# Reshaping a helical minibinder against a diiron oxygenase

A tryptophan ringed by the binder's aromatic side chains marked this site on a diiron oxygenase from Pseudomonadota. The target helices around it carried a mixture of nonpolar residues and arginines. All structures and effects described here came from computation, not from experiment.

Target sequence: MNAALDRIAKHGRSYEDPIAAIDWQAAEAERPWLPKGLLLGPDFQSAMPDDQFIALSRAEYTRLCAAGLWLEGLLINRVTESGLLGLETEEARVMLQEIREETGHSLMFLEMIDRAGHDDRPRLAGTHLLTAIAKRLRIETAEFWAMVFIGETVTDTFAMKALKLSKPADDTICPVAEQVLNLHHREEARHIAAARQFLASRVLGMSRHRRWIFARTLYWLLNLFLEATMYPSSDSLQRAGVLDADNLVLRLRRDPWRQEVAAACAAPAVSLLTREGLISMTQLARRGA

Starting binder, 63 residues: MDFLFIFFEYISNFKDPDDLREFLQEEIEDAEEFIRDSGGDDPEFQEEMREILRVFEDALRRV

This is the structural model for those sequences.
């Protein structure tokens, strides 16, 4: 019996429909969906016209929504494909509670994409590659739950930074965009805790050889997910009405400000690697993490 | 076999061949270090690690 899973299952017994919980009438069309302090270094902030920043913020937000939809769809697909047949009752309960909550999150993200005014089921760089990999992962494997943990912690960290950086009065965001991030963040704590428990139980008893393979896999999956989610594509920016999209993408990718955001989003997965003894601090330093 | 599939998908994502070359050199160095440090381990696992190393080296040659 796993006491942490029992607590997660207990807290998951109550459920509130995300669509009903959001005050959709609070939308403000002339407010960005993400704060300038998240997306742009200071020199960029002063140079970008307000209408262009609003368009950028919506494209970046809908990319985050699309990443969520991709991850939530993966989880639903792989858990239901398993048939839940080999799971302890509490494990199955936690996974079903998570699926229930994730479908609500997916509906909430679709609403934001719809409100953005362009269907950018976003062309995440490497989405095809990540999907090909993810469809091979089974819920019995540590690699699956590493992918889930990566996706949940990267996106949740990005959302938390957006919420913190939107507190100053001169960098506030659309109230609906804020509520969606807040609700997702509150519920994601249980999902992250569950992924950590499922991952830990699958890492337990791995040989040194198996752990070496797993650590590499986790690190590569992390980098693929970061590459797919931390920066917009030129196509998505063009669809959102952002001018000079190719050049802007290049600038964002080279901007130390944005690289710091990506590093912060990676930190939970990197911390997991070091805390579980999967990679030494020397190896981590050599790879520039 | 998922490990090698993921590896090939990962390296296909590199756009700059110099970055790919550097990545592969680092992965080769890490694999060689692990093989050296695990010399007393199960020979079957050691052989799998040498196969992985050969795959990495072959990929580097093709950059």
């Amino acid at each position: 019996m796993n006491a942490a899973l029992d607590r997660i299952a207990k807290h998951g017994r109550s459920y509130e429909d995300p669509i009903a919980a959001i005050d959709w009438q609070a939308a403000e069309a002339e407010r960005p969906w993400l704060p300038k302090g998240l997306l742009l270094g200071p020199d960029f902030q002063s140079a970008m016209p307000d209408d262009q920043f609003i368009a950028l913020s919506r494209a970046e937000y809908t990319r985050l929504c699309a990443a969520g939809l991709w991850l939530e769809g993966l989880l639903i697909n792989r858990v239901t494909e398993s048939g839940l047949l080999g799971l302890e009752t509490e494990e199955a309960r936690v996974m079903l509670q998570e699926i229930r909550e994730e479908t609500g999150h997916s509906l909430m993200f679709l609403e934001m994409i719809d409100r953005a005014g362009h269907d950018d089921r976003p062309r995440l760089a490497g989405t095809h590659l990540l999907t090909a990999i993810a469809k091979r992962l089974r819920i019995e494997t540590a690699e699956f739950w590493a992918m889930v943990f990566i996706g949940e912690t990267v996106t949740d960290t990005f959302a938390m930074k957006a919420l913190k950086l939107s507190k100053p009065a001169d960098d506030t965001i659309c109230p609906v965009a804020e509520q969606v991030l807040n609700l997702h963040h509150r519920e994601e704590a249980r999902h992250i805790a569950a992924a950590r428990q499922f991952l830990a139980s699958r890492v337990l008893g791995m040989s040194r050889h198996r752990r070496w393979i797993f650590a590499r896999t986790l690190y590569w999956l992390l980098n693929l997910f970061l590459e797919a989610t931390m920066y917009p594509s030129s196509d998505s920016l063009q669809r959102a009405g952002v001018l000079d999209a190719d050049n802007l993408v290049l600038r964002l990718r080279r901007d130390p400000w944005r690289q710091e955001v990506a590093a912060a989003c990676a930190a939970p997965a990197v911390s997991l690697l070091t805390r579980e003894g999967l990679i030494s601090m020397t190896q981590l330093a050599r790879r520039g993490a | 076999m998922d490990f090698l599939f993921i590896f090939f998908e990962y390296i296909s994502n590199f756009k700059d061949p110099d970055d790919l070359r550097e990545f592969l050199q680092e992965e080769i160095e890490d694999a060689e270090e692990f093989i050296r440090d695990s010399g007393g381990d199960d020979p079957e696992f050691q052989e799998e690690m040498r196969e992985i190393l050969r795959v990495f080296e072959d990929a580097l040659r093709r950059v």

The tryptophan was target Trp220, and binder Phe3, Phe7, Tyr10, Phe23 and Phe56 rested against it. Each step mutated the parent sequence, meaning the best binder found up to that point.

## 1. D37Q+S38Y

Binder Asp37 and Ser38, in helix 2, only grazed target Arg208. The double mutant underperformed in silico and was dropped. Tyr38 lay against Arg208, Gln37 found no steady partner, and binder Asp41 lost its salt bridge to that arginine. Removing negative charge or adding bulk beside Arg208 may have been responsible, but the mutations were not tested separately.

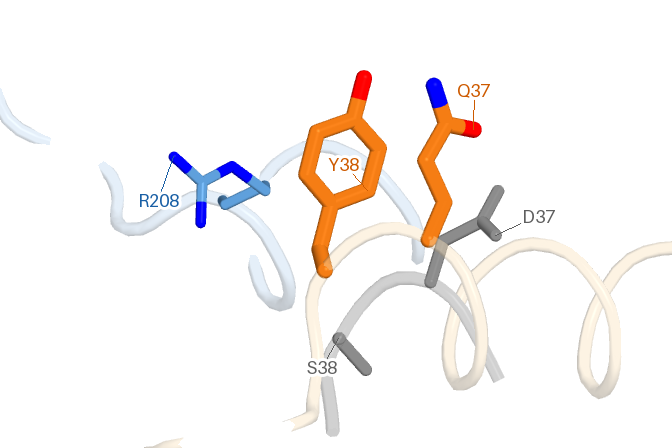
D37Q+S38Y beside target Arg208, with old side chains in gray, new ones in orange and the target in blue. The close-ups each come from a single predicted structure, whose polar contacts are dashed; the text counts only contacts that most of the models share.

## 2. E27L

Glu27, in binder helix 2, formed salt bridges with target Arg216 and Arg287, and both touched and hydrogen-bonded to Trp220. Leucine was predicted to be very harmful, and glutamate stayed. The variant could not be placed reliably on the target. A nonpolar side chain probably left the arginines without a needed countercharge.

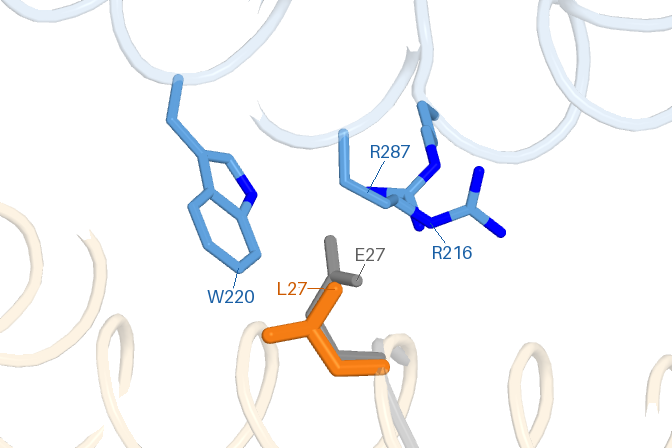
E27L, overlaid on the parent's pose, with target Arg216, Trp220 and Arg287.

## 3. E48Y

In binder helix 3, Glu48 scarcely reached target Ile213. Tyrosine was predicted to be harmless, but offered no gain and was not kept. Its ring settled against Ile213, which binder Phe3 and Ile52 already covered, so further packing there may have had little to add.

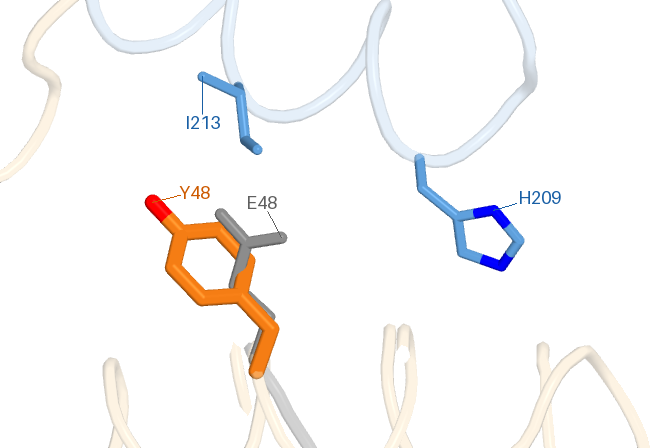
E48Y near target His209 and Ile213.

## 4. D30T

Binder Asp30, a turn along helix 2 from Glu27, paired with target Arg216, Arg286 and Arg287. The threonine variant underperformed the parent sequence in silico and was discarded. Thr30 merely brushed target Trp212, Arg216 and Gln283, and binder Glu27 also lost its bridge to Arg287. A neutral hydroxyl apparently could not replace a carboxylate in so positive a patch.

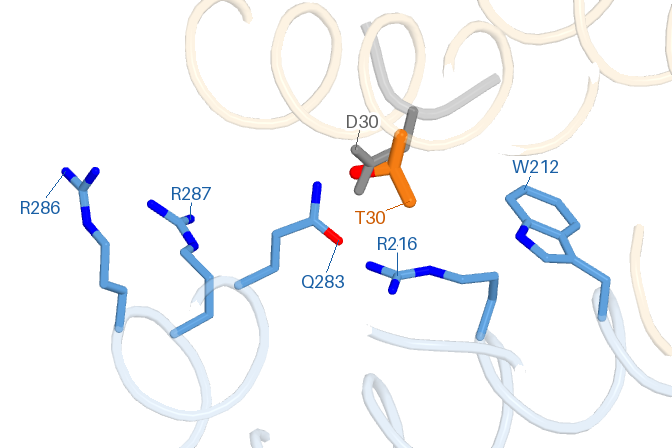
D30T among target Trp212, Arg216, Gln283, Arg286 and Arg287.

## 5. Y10I

Tyr10, in binder helix 1, lay against target Trp220, Asn223 and Leu224 and hydrogen-bonded to Asn223. Isoleucine performed about equally in silico, leaving the parent sequence unchanged. Ile10 kept Trp220 and Leu224 but gave up Asn223, suggesting that the hydrogen bond was dispensable while nonpolar packing remained.

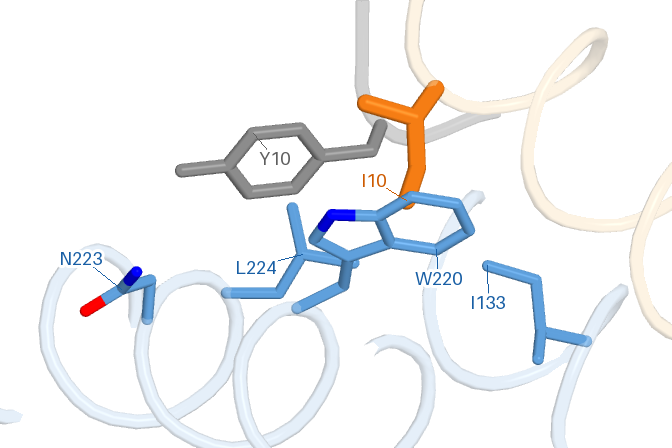
Y10I with target Ile133, Trp220, Asn223 and Leu224.

## 6. F45G

Phe45, early in binder helix 3, leaned on target His209. Removing its side chain was predicted to be helpful, and F45G entered the parent sequence.

Gly45 hardly reached His209. Binder Ile6 gained contact with target Thr217, while binder Glu9 left Leu129, Glu27 lost its hydrogen bond to Trp220, and Asp41 lost its bridge to Arg208. These contacts did not explain the improvement, though they suggested that the Asp41 bridge, also lost in step 1, was not essential.

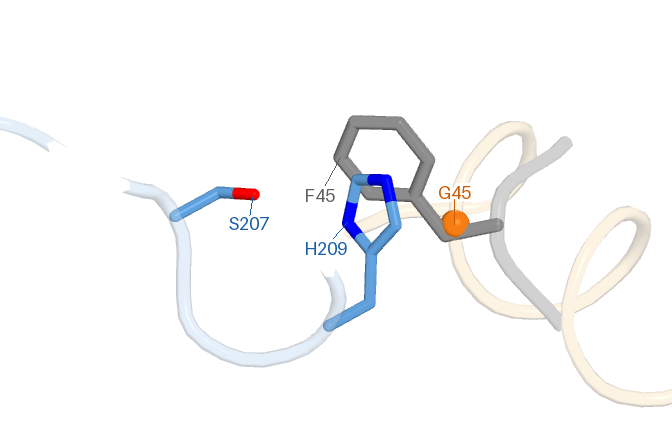
F45G next to target Ser207 and His209.

## 7. E9L+F34L

Glu9 in binder helix 1 touched target Ile133, and Phe34 in helix 2 rested on target Arg208, His209 and Trp212. Together the mutations were predicted to be harmless but no better, and neither was retained. Leu9 added contact with target Leu129, while Leu34 kept the phenylalanine's partners. Both changes could have been neutral, or a gain at one could have masked a loss at the other.

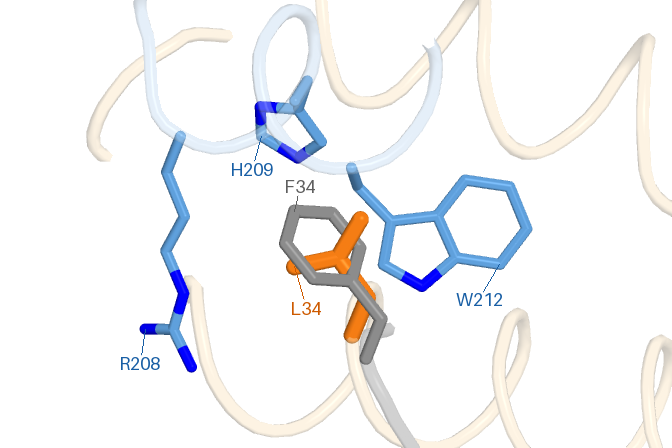
F34L against target Arg208, His209 and Trp212.

## 8. N13I+M49W

Binder Asn13, in helix 1, contacted target Leu129 and Leu224 and hydrogen-bonded to Glu227. Met49, in binder helix 3, sat against target His209 and Trp212. In silico, this pair underperformed by a wide margin and was rejected.

Ile13 retained only Leu224, whereas Trp49 kept the methionine's partners. Loss of the amide's hydrogen bond, the bulk of the indole, or both could have contributed.

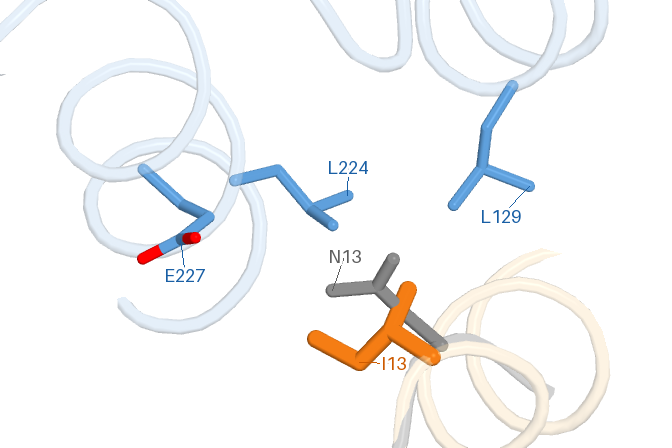
N13I with target Leu129, Leu224 and Glu227.

## 9. I6V

Ile6, in binder helix 1, touched target Ile133 and Thr217. Shortening it to valine made no appreciable difference in silico, so isoleucine remained. Val6 reached the same residues, implying that the extra carbon contributed little.

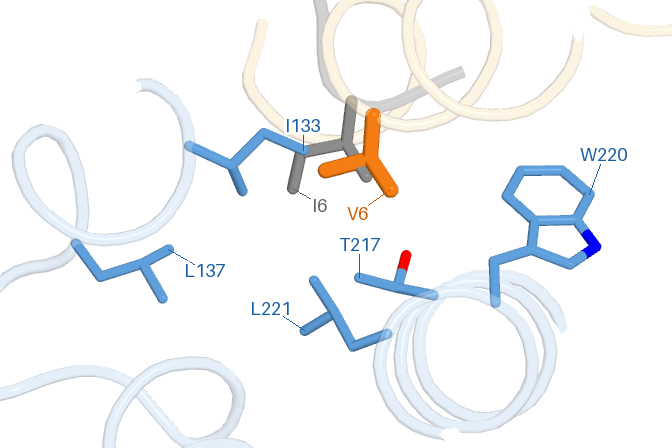
I6V amid target Ile133, Leu137, Thr217, Trp220 and Leu221.

## 10. E9I

Binder Glu9 still rested on target Ile133 from helix 1. The isoleucine variant outperformed the parent sequence in silico and replaced it. Ile9 spanned target Leu129 and Ile133, although binder Ile6 slipped away from Thr217.

A hydrocarbon side chain probably suited this nonpolar patch better than a carboxylate. Leucine had reached the same residues in step 7 without a net gain, perhaps because of its different shape or the accompanying F34L.

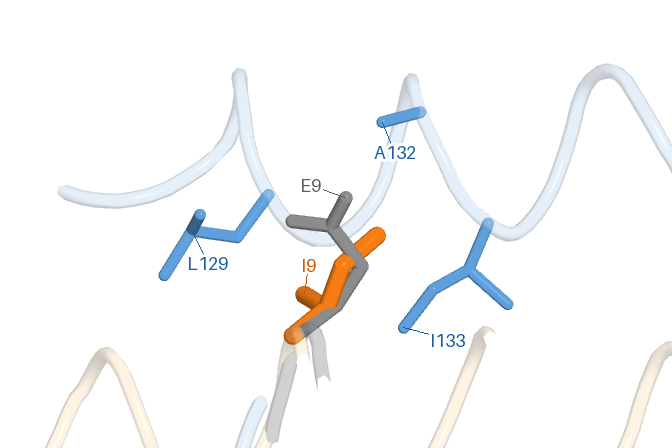
E9I facing target Leu129, Ala132 and Ile133.

## 11. E26I+S38T

In binder helix 2, Glu26 made only glancing contact with target Arg286 and Arg287, as Ser38 did with Arg208. The combination was predicted to be helpful, and both mutations were carried forward.

Ile26 packed against Arg287 and Thr38 against Arg208. Binder Asp30 gained contact with target Trp212, and binder Glu33 hydrogen-bonded to Gln283. In exchange, the binder lost the salt bridges from Glu27 to Arg216 and from Asp30 to Arg286, and the hydrogen bond from Asp42 to His209. Arginine offers a hydrocarbon stem as well as a charge, which the branched side chains may have exploited, but neither mutation could be credited alone.

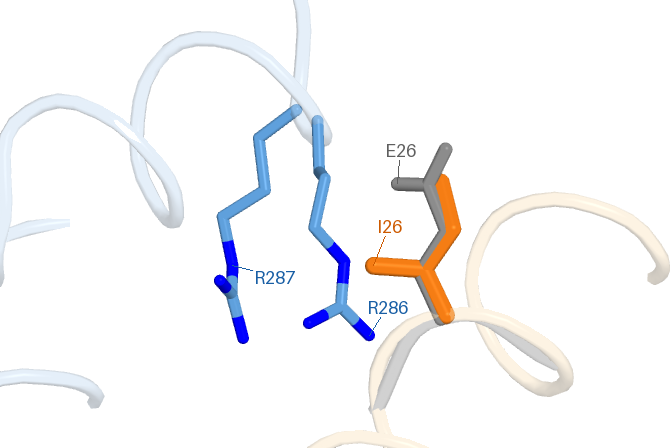
E26I beside target Arg286 and Arg287.

## 12. E29L

Glu29, in binder helix 2, formed a salt bridge with target Arg286. Leucine roughly matched it in silico and was not adopted. Leu29 lay along Arg286 while binder Asp30 regained its bridge to that arginine, so a neighbouring acid may have compensated.

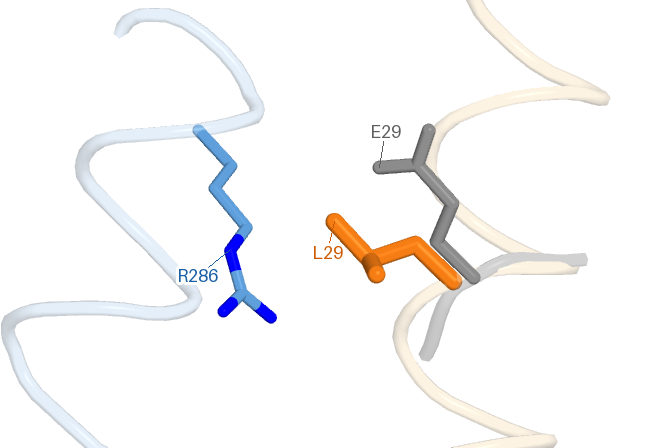
E29L alongside target Arg286.

## 13. M49W

Binder Met49, against target His209 and Trp212 from helix 3, was now mutated alone. Tryptophan was predicted to be harmful, and methionine stayed.

Trp49 additionally reached target Ile213, but binder Ile52 lost that contact. The backbone hydrogen bond between binder Gln46 and target His209 also disappeared, as did the bond from binder Glu33 to Gln283. The rigid indole probably crowded a space that flexible methionine fitted, and may have accounted for part of the decline in step 8.

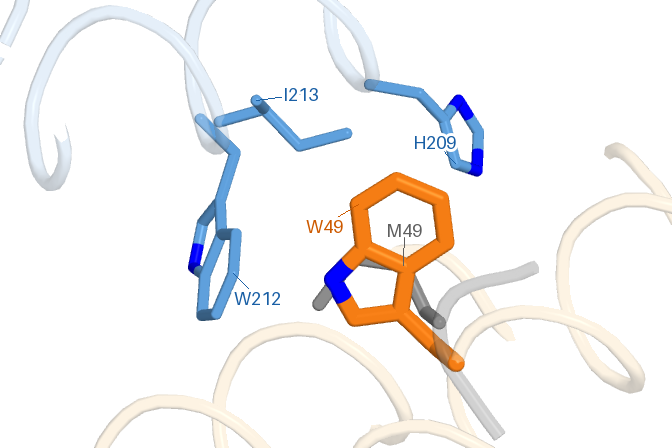
M49W with target His209, Trp212 and Ile213.

## 14. E47R

Glu47, in binder helix 3, had no lasting contact with the target. Reversing its charge was predicted to be harmless, without benefit, and the parent sequence stood. Arg47 likewise found no partner. Nearby hydrogen bonds to target His209 rearranged, but the position itself appeared to lie outside the interface.

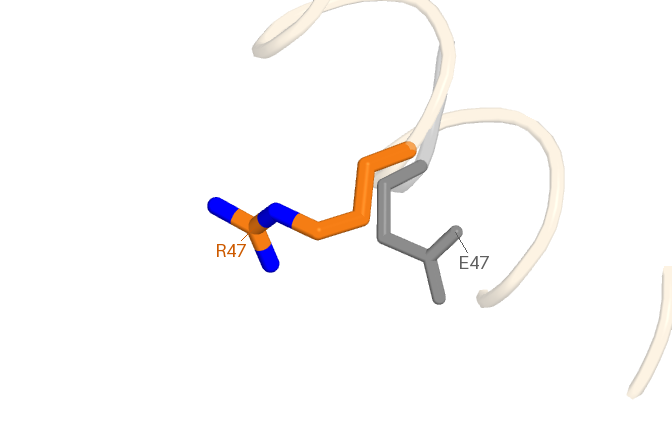
E47R, with no target residue near enough to be drawn.

## What the predictions favored

The best design combined F45G+E9I+E26I+S38T. It far outperformed the starting binder in silico, and its interface was modelled with confidence.

Final sequence: MDFLFIFFIYISNFKDPDDLREFLQIEIEDAEEFIRDTGGDDPEGQEEMREILRVFEDALRRV

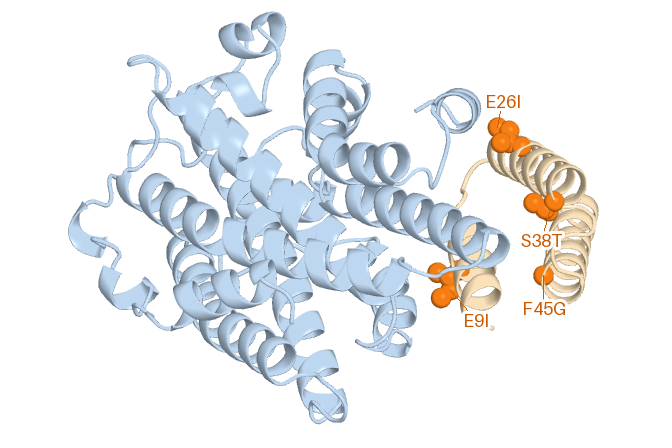
The final complex, with the target in pale blue, the binder in pale orange and side chains that differ from the start as orange spheres.

The predictions favored a largely nonpolar face on binder helix 1, with Ile9 covering target Leu129 and Ile133. Binder Phe3, Phe7, Tyr10 and Phe23 enclosed target Trp220, although only Tyr10 among them was varied. Isoleucine was tolerated there, as was valine at position 6. At the edge, binder Asn13 supplied an amide for target Glu227.

On binder helix 2, the predictions favored acids at positions 27 and 30, facing target Arg216 and Arg287. The flanking positions 26 and 29 accepted nonpolar side chains, and Ile26 with Thr38 was a favorable pair. Near target His209, glycine was preferred to phenylalanine at binder position 45, and methionine to tryptophan at 49. The changes to avoid, by these predictions, were removing the charge at 27 or 30, placing a bulky ring at 49, and combining D37Q with S38Y.